# An antibody Fv against a putative tRNA methyltransferase, mutation by mutation

Target, a putative tRNA (cytidine(34)-2'-O)-methyltransferase from Elusimicrobiota, possibly only one domain of it: MNIVLINPEIPFNTGNIGRSCVATGTKLHLVGKLGFKIEDKEIRRSGLDYWVNLDYKTYKDFDGFLSSVENKESMFFFSTKGKKSFWDIKYPPDSYLIFGSESCGFPKEIYETYKEKLFTIPMTGPVRSLNLSTSAGVVLFEALRQQR

Starting binder, an antibody Fv with VH and VL chains: VH: DVQLQESGPSLVKPSQTLSLTCSVTGDSVTSGDWSWIRKFPGNRLEYMGFVFSDGITFYNPSLKSRISITRDTSKNQYYLDLNSVTTEDTATYYCANLLLTYWGQGTLVTVSA VL: DIVLTQSPATLSVTPGNSVSLSCRASQSIGSVLHWYQQKSHESPRLLIKYADELMSGIPSRFSGSGSGTDFTLSINSVETEDFGMYFCQQILTEHLTFGGGTKLEIK

The predicted pose of the binder on its target:
């Protein structure tokens, strides 16, 4: 299972997602400029020594990441702009769960190119979106539930 | 673009609760992450706390027993409540997004008997 | 708490000269440091994020450098519009903190 963050902006959101990745044996892909180094001990807050076990890779841009993906049908993009529910996804074993930035979501070309692979987390309450680390956790554990 | 506007009292008595409102336009209060900052006399800034889009809050530990940040989705507003104020809470209060790229214009609150 | 110490507290400069403002963190914060400008009667404005990334619309005479514990904001050829307060700020943790500020004033 793979989590992909495109242009993540908030270091402690990325840190929380990294924890989920270590806990589940998930590979983390970081696309774009982060402004911080993921290996910095101070980014791994108190009690987060498990970051030494994080399997992760960084990429300059989305095209660099895309060239590393063998099966592009295993990519799934999550956004409030998705019209299909994430509940409807059938996850292959090595799925890529792809999330945009906290403030801007995805670049426009991703929305246009991958609109048939764009999914949403349905919200029945008064909240329009979830925090990035919450969204990643929800989607990751549903994908893992299917792999049981 | 996102616009933020603080409103509330300019004068609060010691021991009372300071309550401020931030009106958000150009984004939904439940789609962004929002914060409160204050600037003391002498130009020192203090980050007070923030609320995520999903309602989870984080407060400055020095204020944790006194501060509350809440939202009203129907009015597209978020709020600061600071309990048991003293004259040391006199400051200009700002609302802003979490990344501090959008700021309100600030409102001066004086705590005086 | 991550304490940010700015120096000098006040910096007097003749327009046209260049200056450097210092921010020192009490522990390593990687590159997770932002710089803000606040002019009289205005709200703070983000100049530089992540130590060295100049925000859109900020003049190229502004630049940032540093990592770990020592950070610098540089202004080449100070203009009269640059006078005001400058703050550094870290967002490494949920307990965000600011430096004490540097006042840039005309000499």
């Amino acid at each position: 299972m793979n989590i992909v963050l495109i242009n993540p902006e908030i270091p402690f959101n990325t840190g929380n997602i990294g924890r989920s990745c270590v806990a589940t044996g998930t590979k983390l892909h970081l696309v774009g400029k982060l402004g911080f180094k993921i290996e910095d001990k101070e980014i791994r807050r108190s009690g987060l020594d498990y970051w030494v076990n994080l399997d992760y890779k960084t990429y300059k841009d989305f095209d660099g990441f895309l060239s590393s993906v063998e099966n592009k049908e295993s990519m799934f993009f999550f956004s409030t702009k998705g019209k299909k529910s994430f509940w409807d996804i059938k996850y292959p074993p090595d799925s890529y769960l792809i999330f945009g930035s906290e403030s801007c979501g995805f670049p426009k070309e991703i929305y246009e190119t991958y609109k048939e692979k764009l999914f949403t987390i349905p919200m029945t309450g008064p909240v329009r979106s979830l925090n990035l680390s919450t969204s990643a956790g929800v989607v990751l554990f549903e994908a893992l539930r299917q792999q049981r | 673009d996102v616009q933020l506007q603080e409103s509330g009292p300019s004068l609060v008595k010691p021991s009372q609760t300071l309550s401020l409102t931030c009106s958000v336009t150009g984004d939904s209060v439940t789609s962004g992450d929002w914060s409160w900052i204050r600037k003391f006399p002498g130009n020192r800034l203090e980050y007070m706390g923030f609320v995520f889009s999903d309602g989870i809050t984080f407060y400055n530990p020095s204020l944790k027993s006194r501060i509350s940040i809440t939202r009203d989705t129907s009015k597209n507003q978020y709020y600061l409540d600071l309990n048991s104020v003293t004259t040391e809470d006199t400051a200009t209060y700002y609302c802003a997004n979490l990344l501090l790229t959008y700021w309100g214009q600030g409102t001066l609150v004086t705590v005086s008997a | 708490d991550i304490v940010l110490t700015q120096s000098p507290a006040t910096l007097s400069v003749t327009p046209g000269n260049s200056v450097s403002l210092s921010c020192r963190a009490s522990q390593s914060i990687g590159s997770v440091l932002h710089w803000y400008q606040q002019k009289s009667h205005e709200s703070p404005r983000l100049l530089i994020k992540y130590a060295d990334e100049l925000m859109s619309g900020i003049p190229s005479r502004f630049s940032g450098s540093g990592s770990g514990t020592d950070f610098t904001l540089s202004i080449n050829s100070v203009e009269t519009e640059d006078f005001g307060m400058y703050f550094c700020q870290q967002i490494l943790t949920e307990h965000l903190t600011f430096g004490g500020g540097t006042k840039l004033e005309i000499k």

Residues are numbered sequentially along each chain shown. All structures and binding outcomes here are calculated; none has been measured in a laboratory.

The starting Fv sits over two neighboring parts of the target. One includes E9, I10, P11 and F12, with residues 35 to 45 close by. The other is the loop from V127 to N131, with T134 just beyond it. VH F50 and F52 pack on target F12, VH L98 and L99 cover target I10, and VL V32 rests on target P11 and F36. VL Y50 hydrogen-bonds to the backbone of target E9.

Each variant is compared with the template, meaning the best design so far. The starting design is the first template.

## VH D54->V, VL S28->N, VL G30->M

Would you kindly say whether the variant with VH D54->V, VL S28->N and VL G30->M is predicted to bind more tightly or more loosely than the template?

Prediction: More loosely, unfortunately, so the template stays as it is. In the template, VH D54 in CDR-H2 packs on target L130 and hydrogen-bonds to target T134. In CDR-L1, VL S28 packs on target E42, while G30 only grazes D40. The variant has no reliably modelled pose, so its new contacts are unknown. One plausible factor is that valine cannot replace aspartate's hydrogen bond, but the three mutations are not separated.

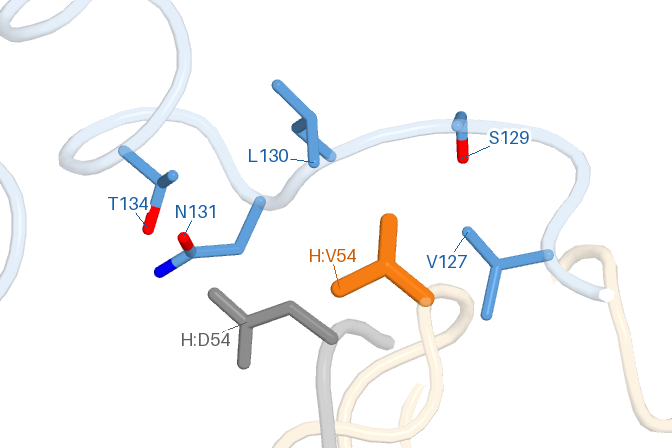
Close-up of VH D54->V, with the old side chain gray, the new one orange, and target residues V127, S129, L130, N131 and T134 blue. Here and below, any dashes link polar atoms that lie close in one sampled model; a bond that most other predictions lack is treated as absent in the text.

## VL G30->L

Does VL G30->L give this binder better predicted affinity than the template has?

Prediction: Yes, better affinity, and L30 joins the template. Glycine at this CDR-L1 position has no side chain and makes only slight contact with target D40. Leucine packs on target F36, E42 and I43. Nearby, VL Q27 gains a hydrogen bond to the backbone of target S46, and VL S28 gains hydrogen bonds to target E42. The likely reason is that a hydrophobic side chain now covers a surface that glycine left open.

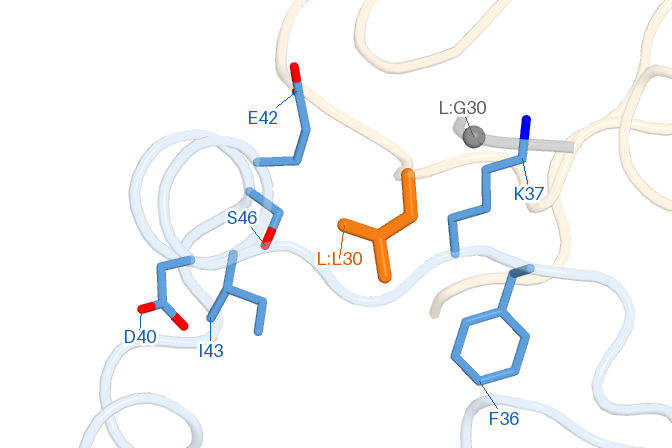
Close-up of VL G30->L with target residues F36, K37, D40, E42, I43 and S46.

## VH S53->V, VL V32->Y, VL T93->V

Do VH S53->V, VL V32->Y and VL T93->V together make this a weaker predicted binder than the template?

Prediction: No, a stronger one, and all three mutations are carried forward. In CDR-H2, VH S53 gives up a hydrogen bond to target S129, and V53 lies lightly against S129, L130 and N131. In CDR-L1, VL Y32 keeps the contacts with target P11 and F36 and adds G35. In CDR-L3, VL residue 93 touches target F12 only lightly either way. VL Y50 loses its packing on P11 and F36. The larger aromatic ring at VL 32 may help, but the trio shares the credit.

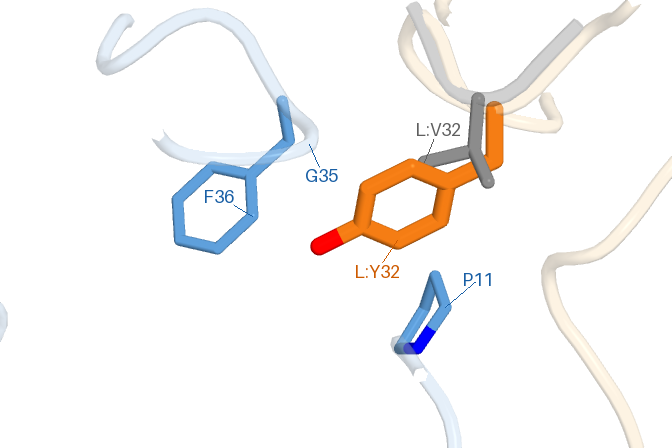
Close-up of VL V32->Y with target residues P11, G35 and F36.

## VH T30->I, VH F50->S, VH D54->S

Would VH T30->I, F50->S and D54->S help or hurt the predicted interaction, relative to the template?

Prediction: Hurt, and by a large margin, so none is kept. VH T30 in CDR-H1 lies lightly against target R128 and S129. In CDR-H2, VH F50 packs on target F12, while D54 packs on L130 and N131 and hydrogen-bonds to the N131 backbone. The model gives no dependable placement for the variant. Serine is much smaller than phenylalanine and not aromatic, so lost cover over F12 is a reasonable suspect, though the mutations come as a group.

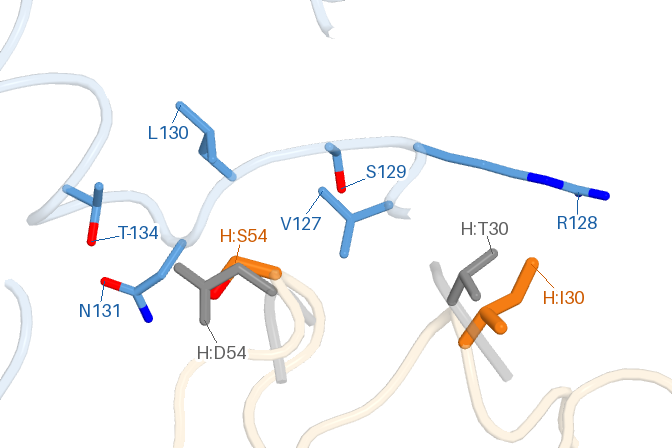
Close-up of VH D54->S and T30->I with target residues V127, R128, S129, L130, N131 and T134.

## VH L99->Y, VL Y50->S, VL V93->N

Do VH L99->Y, VL Y50->S and VL V93->N reduce the binder's predicted affinity relative to the template?

Prediction: Yes, they reduce it greatly, and the template is unchanged. VH L99 in CDR-H3 packs on target E9 and I10. VL Y50 in CDR-L2 hydrogen-bonds to the backbone of E9 and packs on G35. VL V93 in CDR-L3 only skims F12. Once more the variant's pose is too uncertain to read. Serine at VL 50 removes a large aromatic side chain, which may matter, but nothing here isolates it.

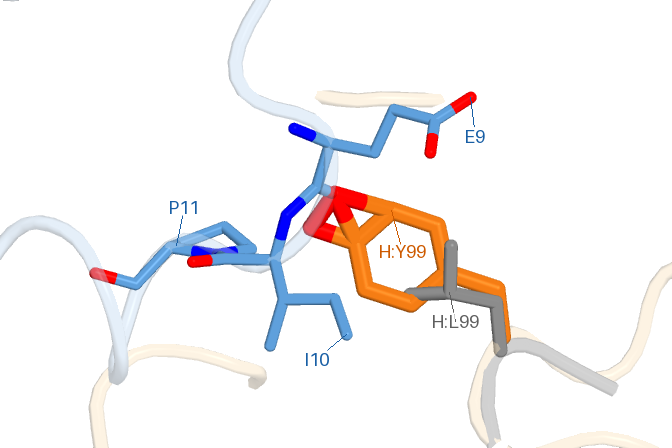
Close-up of VH L99->Y with target residues E9, I10 and P11.

## VL L96->M

Is the VL L96->M variant a weaker or stronger predicted partner for the target than the template?

Prediction: Stronger, it appears, and M96 enters the template. At this CDR-L3 position, leucine makes only marginal contact with target F12, whereas methionine packs on it. The neighbors shift too: VL Y32 and Y50 both now pack on target L34, and Y50 also packs on E9, while their contacts with G35 and Y32's contact with F36 disappear. Methionine's longer hydrophobic side chain probably suits the aromatic F12.

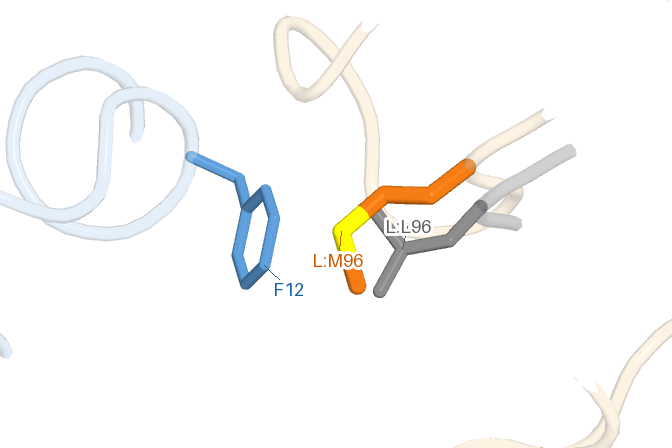
Close-up of VL L96->M with target residue F12.

## VL L30->G, VL Y32->V, VL I91->T

Would you tell me whether the variant with VL L30->G, Y32->V and I91->T is predicted to bind more tightly or more loosely than the template?

Prediction: Much more loosely, so the template keeps all three of its residues. In CDR-L1, VL L30 packs on target E42, I43 and S46, but G30 only brushes E42. VL V32 keeps P11 and trades L34 for F36. In CDR-L3, VL I91 packs on P11, while T91 makes only faint contact there and with F12. VL Y50 also loses its packing on E9 and L34. Less hydrophobic cover is the simplest explanation, shared among the three.

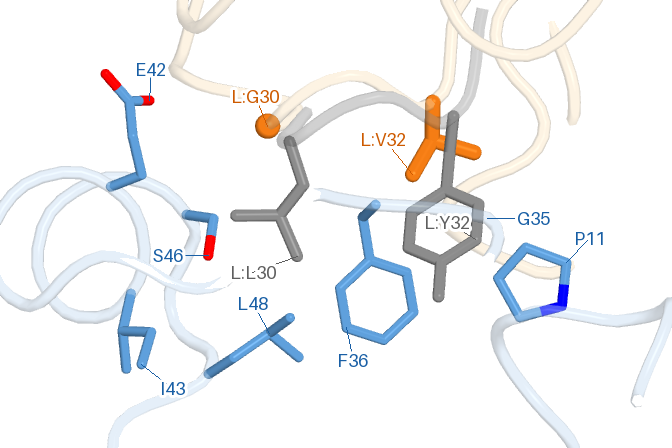
Close-up of VL Y32->V and L30->G with target residues P11, G35, F36, E42, I43, S46 and L48.

## VL L30->R

Does VL L30->R give this binder better predicted affinity than the template has?

Prediction: No, poorer affinity, and L30 stays. Arginine still packs on target S46 but loses leucine's contacts with E42 and I43. Hydrogen bonds from VL Q27 to the S46 backbone and from VL S28 to the E42 backbone vanish, as does VL Y50's packing on E9. A charged side chain is probably a poorer match than leucine for hydrophobic I43.

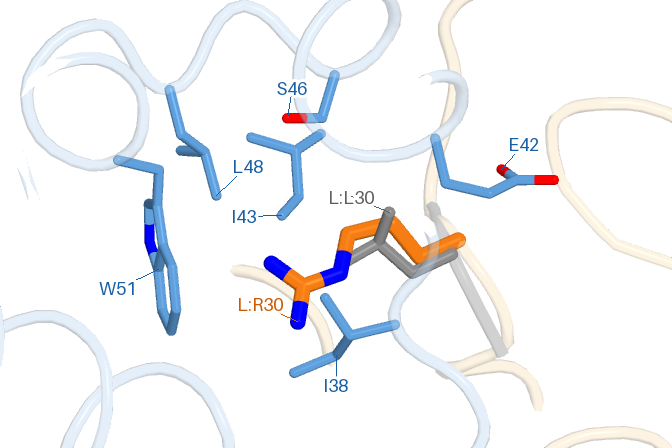
Close-up of VL L30->R with target residues I38, E42, I43, S46, L48 and W51.

## VL Y32->V

Does VL Y32->V make this a weaker predicted binder than the template?

Prediction: Yes, weaker, and Y32 remains. Both side chains pack on target P11, but valine meets F36 where tyrosine meets L34. VL Y50 moves from E9 and L34 to G35 and F36, and its backbone hydrogen bond to K37 is lost. VL S31 gains a hydrogen bond to the K37 backbone, which does not appear to compensate. Valine's smaller, non-aromatic side chain likely fills this place less well.

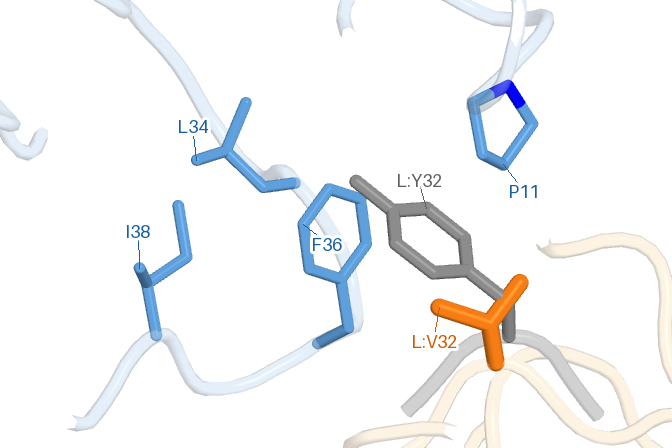
Close-up of VL Y32->V with target residues P11, L34, F36 and I38.

## VH T30->S, VL S31->L, VL E94->P

Would VH T30->S, VL S31->L and VL E94->P help or hurt the predicted interaction, relative to the template?

Prediction: Help, and all three join the template. VH residue 30 makes slight contact with target R128 before and after. In CDR-L1, VL S31 barely reaches target L34 and K37, while L31 packs on both and on I38. In CDR-L3, VL residue 94 packs on F12 as either glutamate or proline. VL Y32 adds I38, and VL E53 forms a salt bridge with K37. Against this, VH L98 loses F12, and VL Q27 and S28 lose hydrogen bonds. Leucine's hydrophobic contact is the clearest gain, but its share is not isolated.

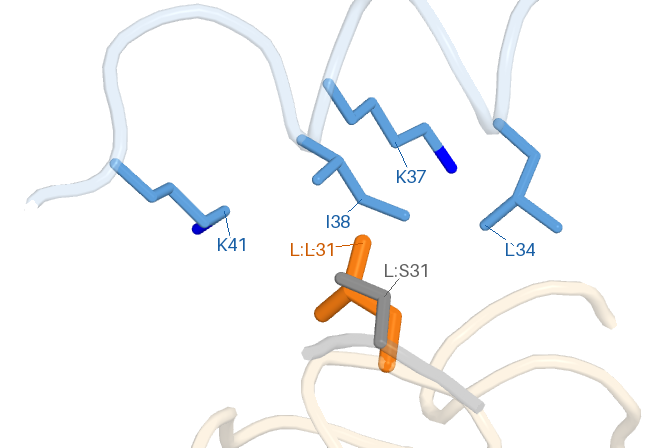
Close-up of VL S31->L with target residues L34, K37, I38 and K41.

## VH L98->A

Does VH L98->A reduce the binder's predicted affinity relative to the template?

Prediction: Yes, it reduces it, so L98 is retained. This CDR-H3 leucine packs on target I10, and alanine holds no lasting contact with the target. VH V53 also loses L130, and VL I91 loses P11. VL L30 gains E42 and S46, without rescuing the prediction. Alanine is probably just too small to cover I10.

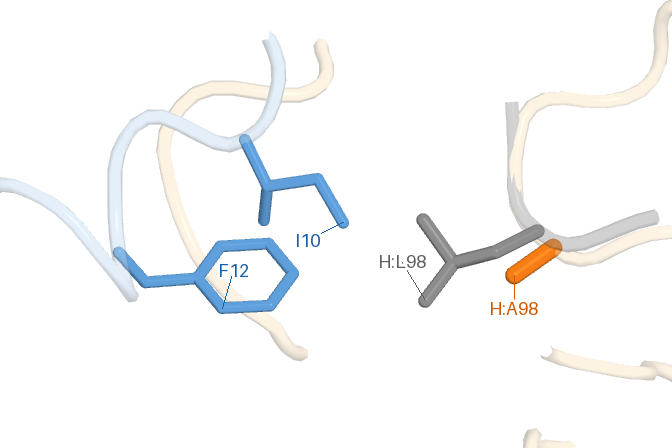
Close-up of VH L98->A with target residues I10 and F12.

## VH D54->G

Is the VH D54->G variant a weaker or stronger predicted partner for the target than the template?

Prediction: Weaker, it appears, and by a wide margin, so D54 stays. Aspartate packs on target L130 and N131 and hydrogen-bonds to the N131 backbone. Glycine keeps only a backbone-to-backbone hydrogen bond with S129. VH V53 loses L130, while VL L30 gains E42 and S46. With no side chain, glycine cannot supply aspartate's packing or its side-chain hydrogen bond, which likely explains much of the drop.

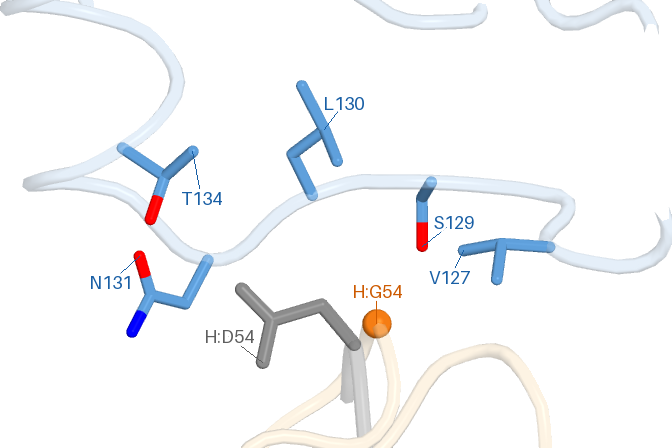
Close-up of VH D54->G with target residues V127, S129, L130, N131 and T134.

## VL P94->D

Would you say the VL P94->D variant is predicted to bind more tightly or more loosely than the template?

Prediction: Neither; it binds about as well, and P94 is kept. Both residues pack on target F12. With aspartate, VL S28 gains hydrogen bonds to E42 and packing on R45, but VL E53 loses its salt bridge with K37. These changes may roughly cancel.

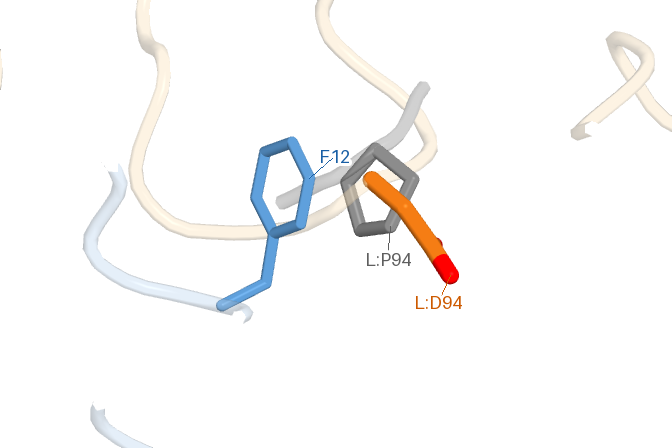
Close-up of VL P94->D with target residue F12.

## VL L92->F

Does VL L92->F give this binder better predicted affinity than the template has?

Prediction: No, about equal affinity, and L92 stays. This CDR-L3 leucine has only glancing contact with target P11 and F12, while phenylalanine packs on L48 instead. One modest hydrophobic contact replaces another, which may be why little changes.

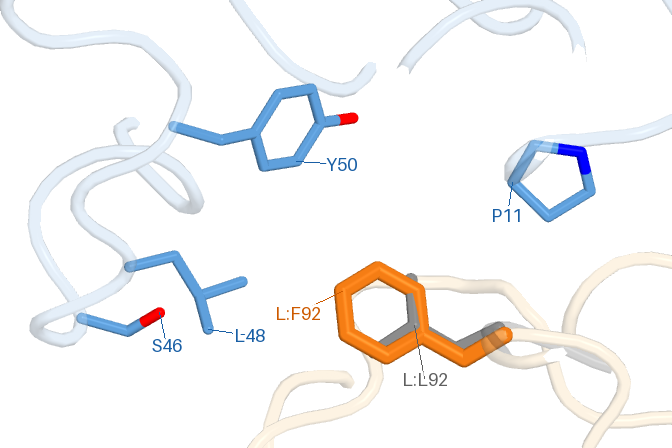
Close-up of VL L92->F with target residues P11, S46, L48 and Y50.

## The overall best design

The final template is the best of the series and is predicted to bind far better than the starting design. It carries VH T30->S and S53->V, and VL G30->L, S31->L, V32->Y, T93->V, E94->P and L96->M. Its modelled interface is confident.

Overall best binder: VH: DVQLQESGPSLVKPSQTLSLTCSVTGDSVSSGDWSWIRKFPGNRLEYMGFVFVDGITFYNPSLKSRISITRDTSKNQYYLDLNSVTTEDTATYYCANLLLTYWGQGTLVTVSA VL: DIVLTQSPATLSVTPGNSVSLSCRASQSILLYLHWYQQKSHESPRLLIKYADELMSGIPSRFSGSGSGTDFTLSINSVETEDFGMYFCQQILVPHMTFGGGTKLEIK

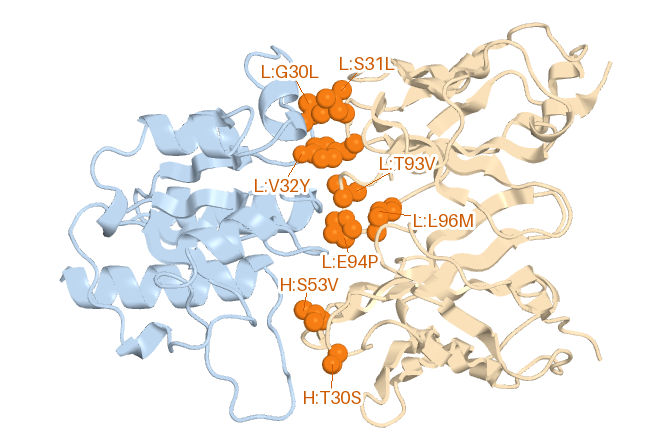
The whole final complex, with the target pale blue, the binder pale orange, and the side chains that differ from the start shown as orange spheres.

## What this target wants from a binder

The predictions favor hydrophobic cover on the VL side. At VL 30, leucine does better than arginine in a direct comparison and better than glycine in the starting context. At VL 32, tyrosine does better than valine, and at VL 96, methionine does better than leucine. Leucine at VL 31 looks useful against target L34, K37 and I38, but it was tested only alongside other mutations.

On the VH side, the predictions favor keeping D54 for the target loop at L130 and N131. Glycine there is costly on its own, and the groups containing valine or serine also do poorly. L98 should stay large enough to cover target I10. VH F50, VH L99 and VL Y50 look worth keeping for their contacts, although they changed only within groups that failed. The value of valine at VH 53 is likewise unproven on its own.

VL 92 and VL 94 appear tolerant: leucine and phenylalanine are nearly equal at the first, as are proline and aspartate at the second. The main things to avoid are trimming the side chains that cover I10, removing the aspartate at VH 54, and putting a positive charge at VL 30.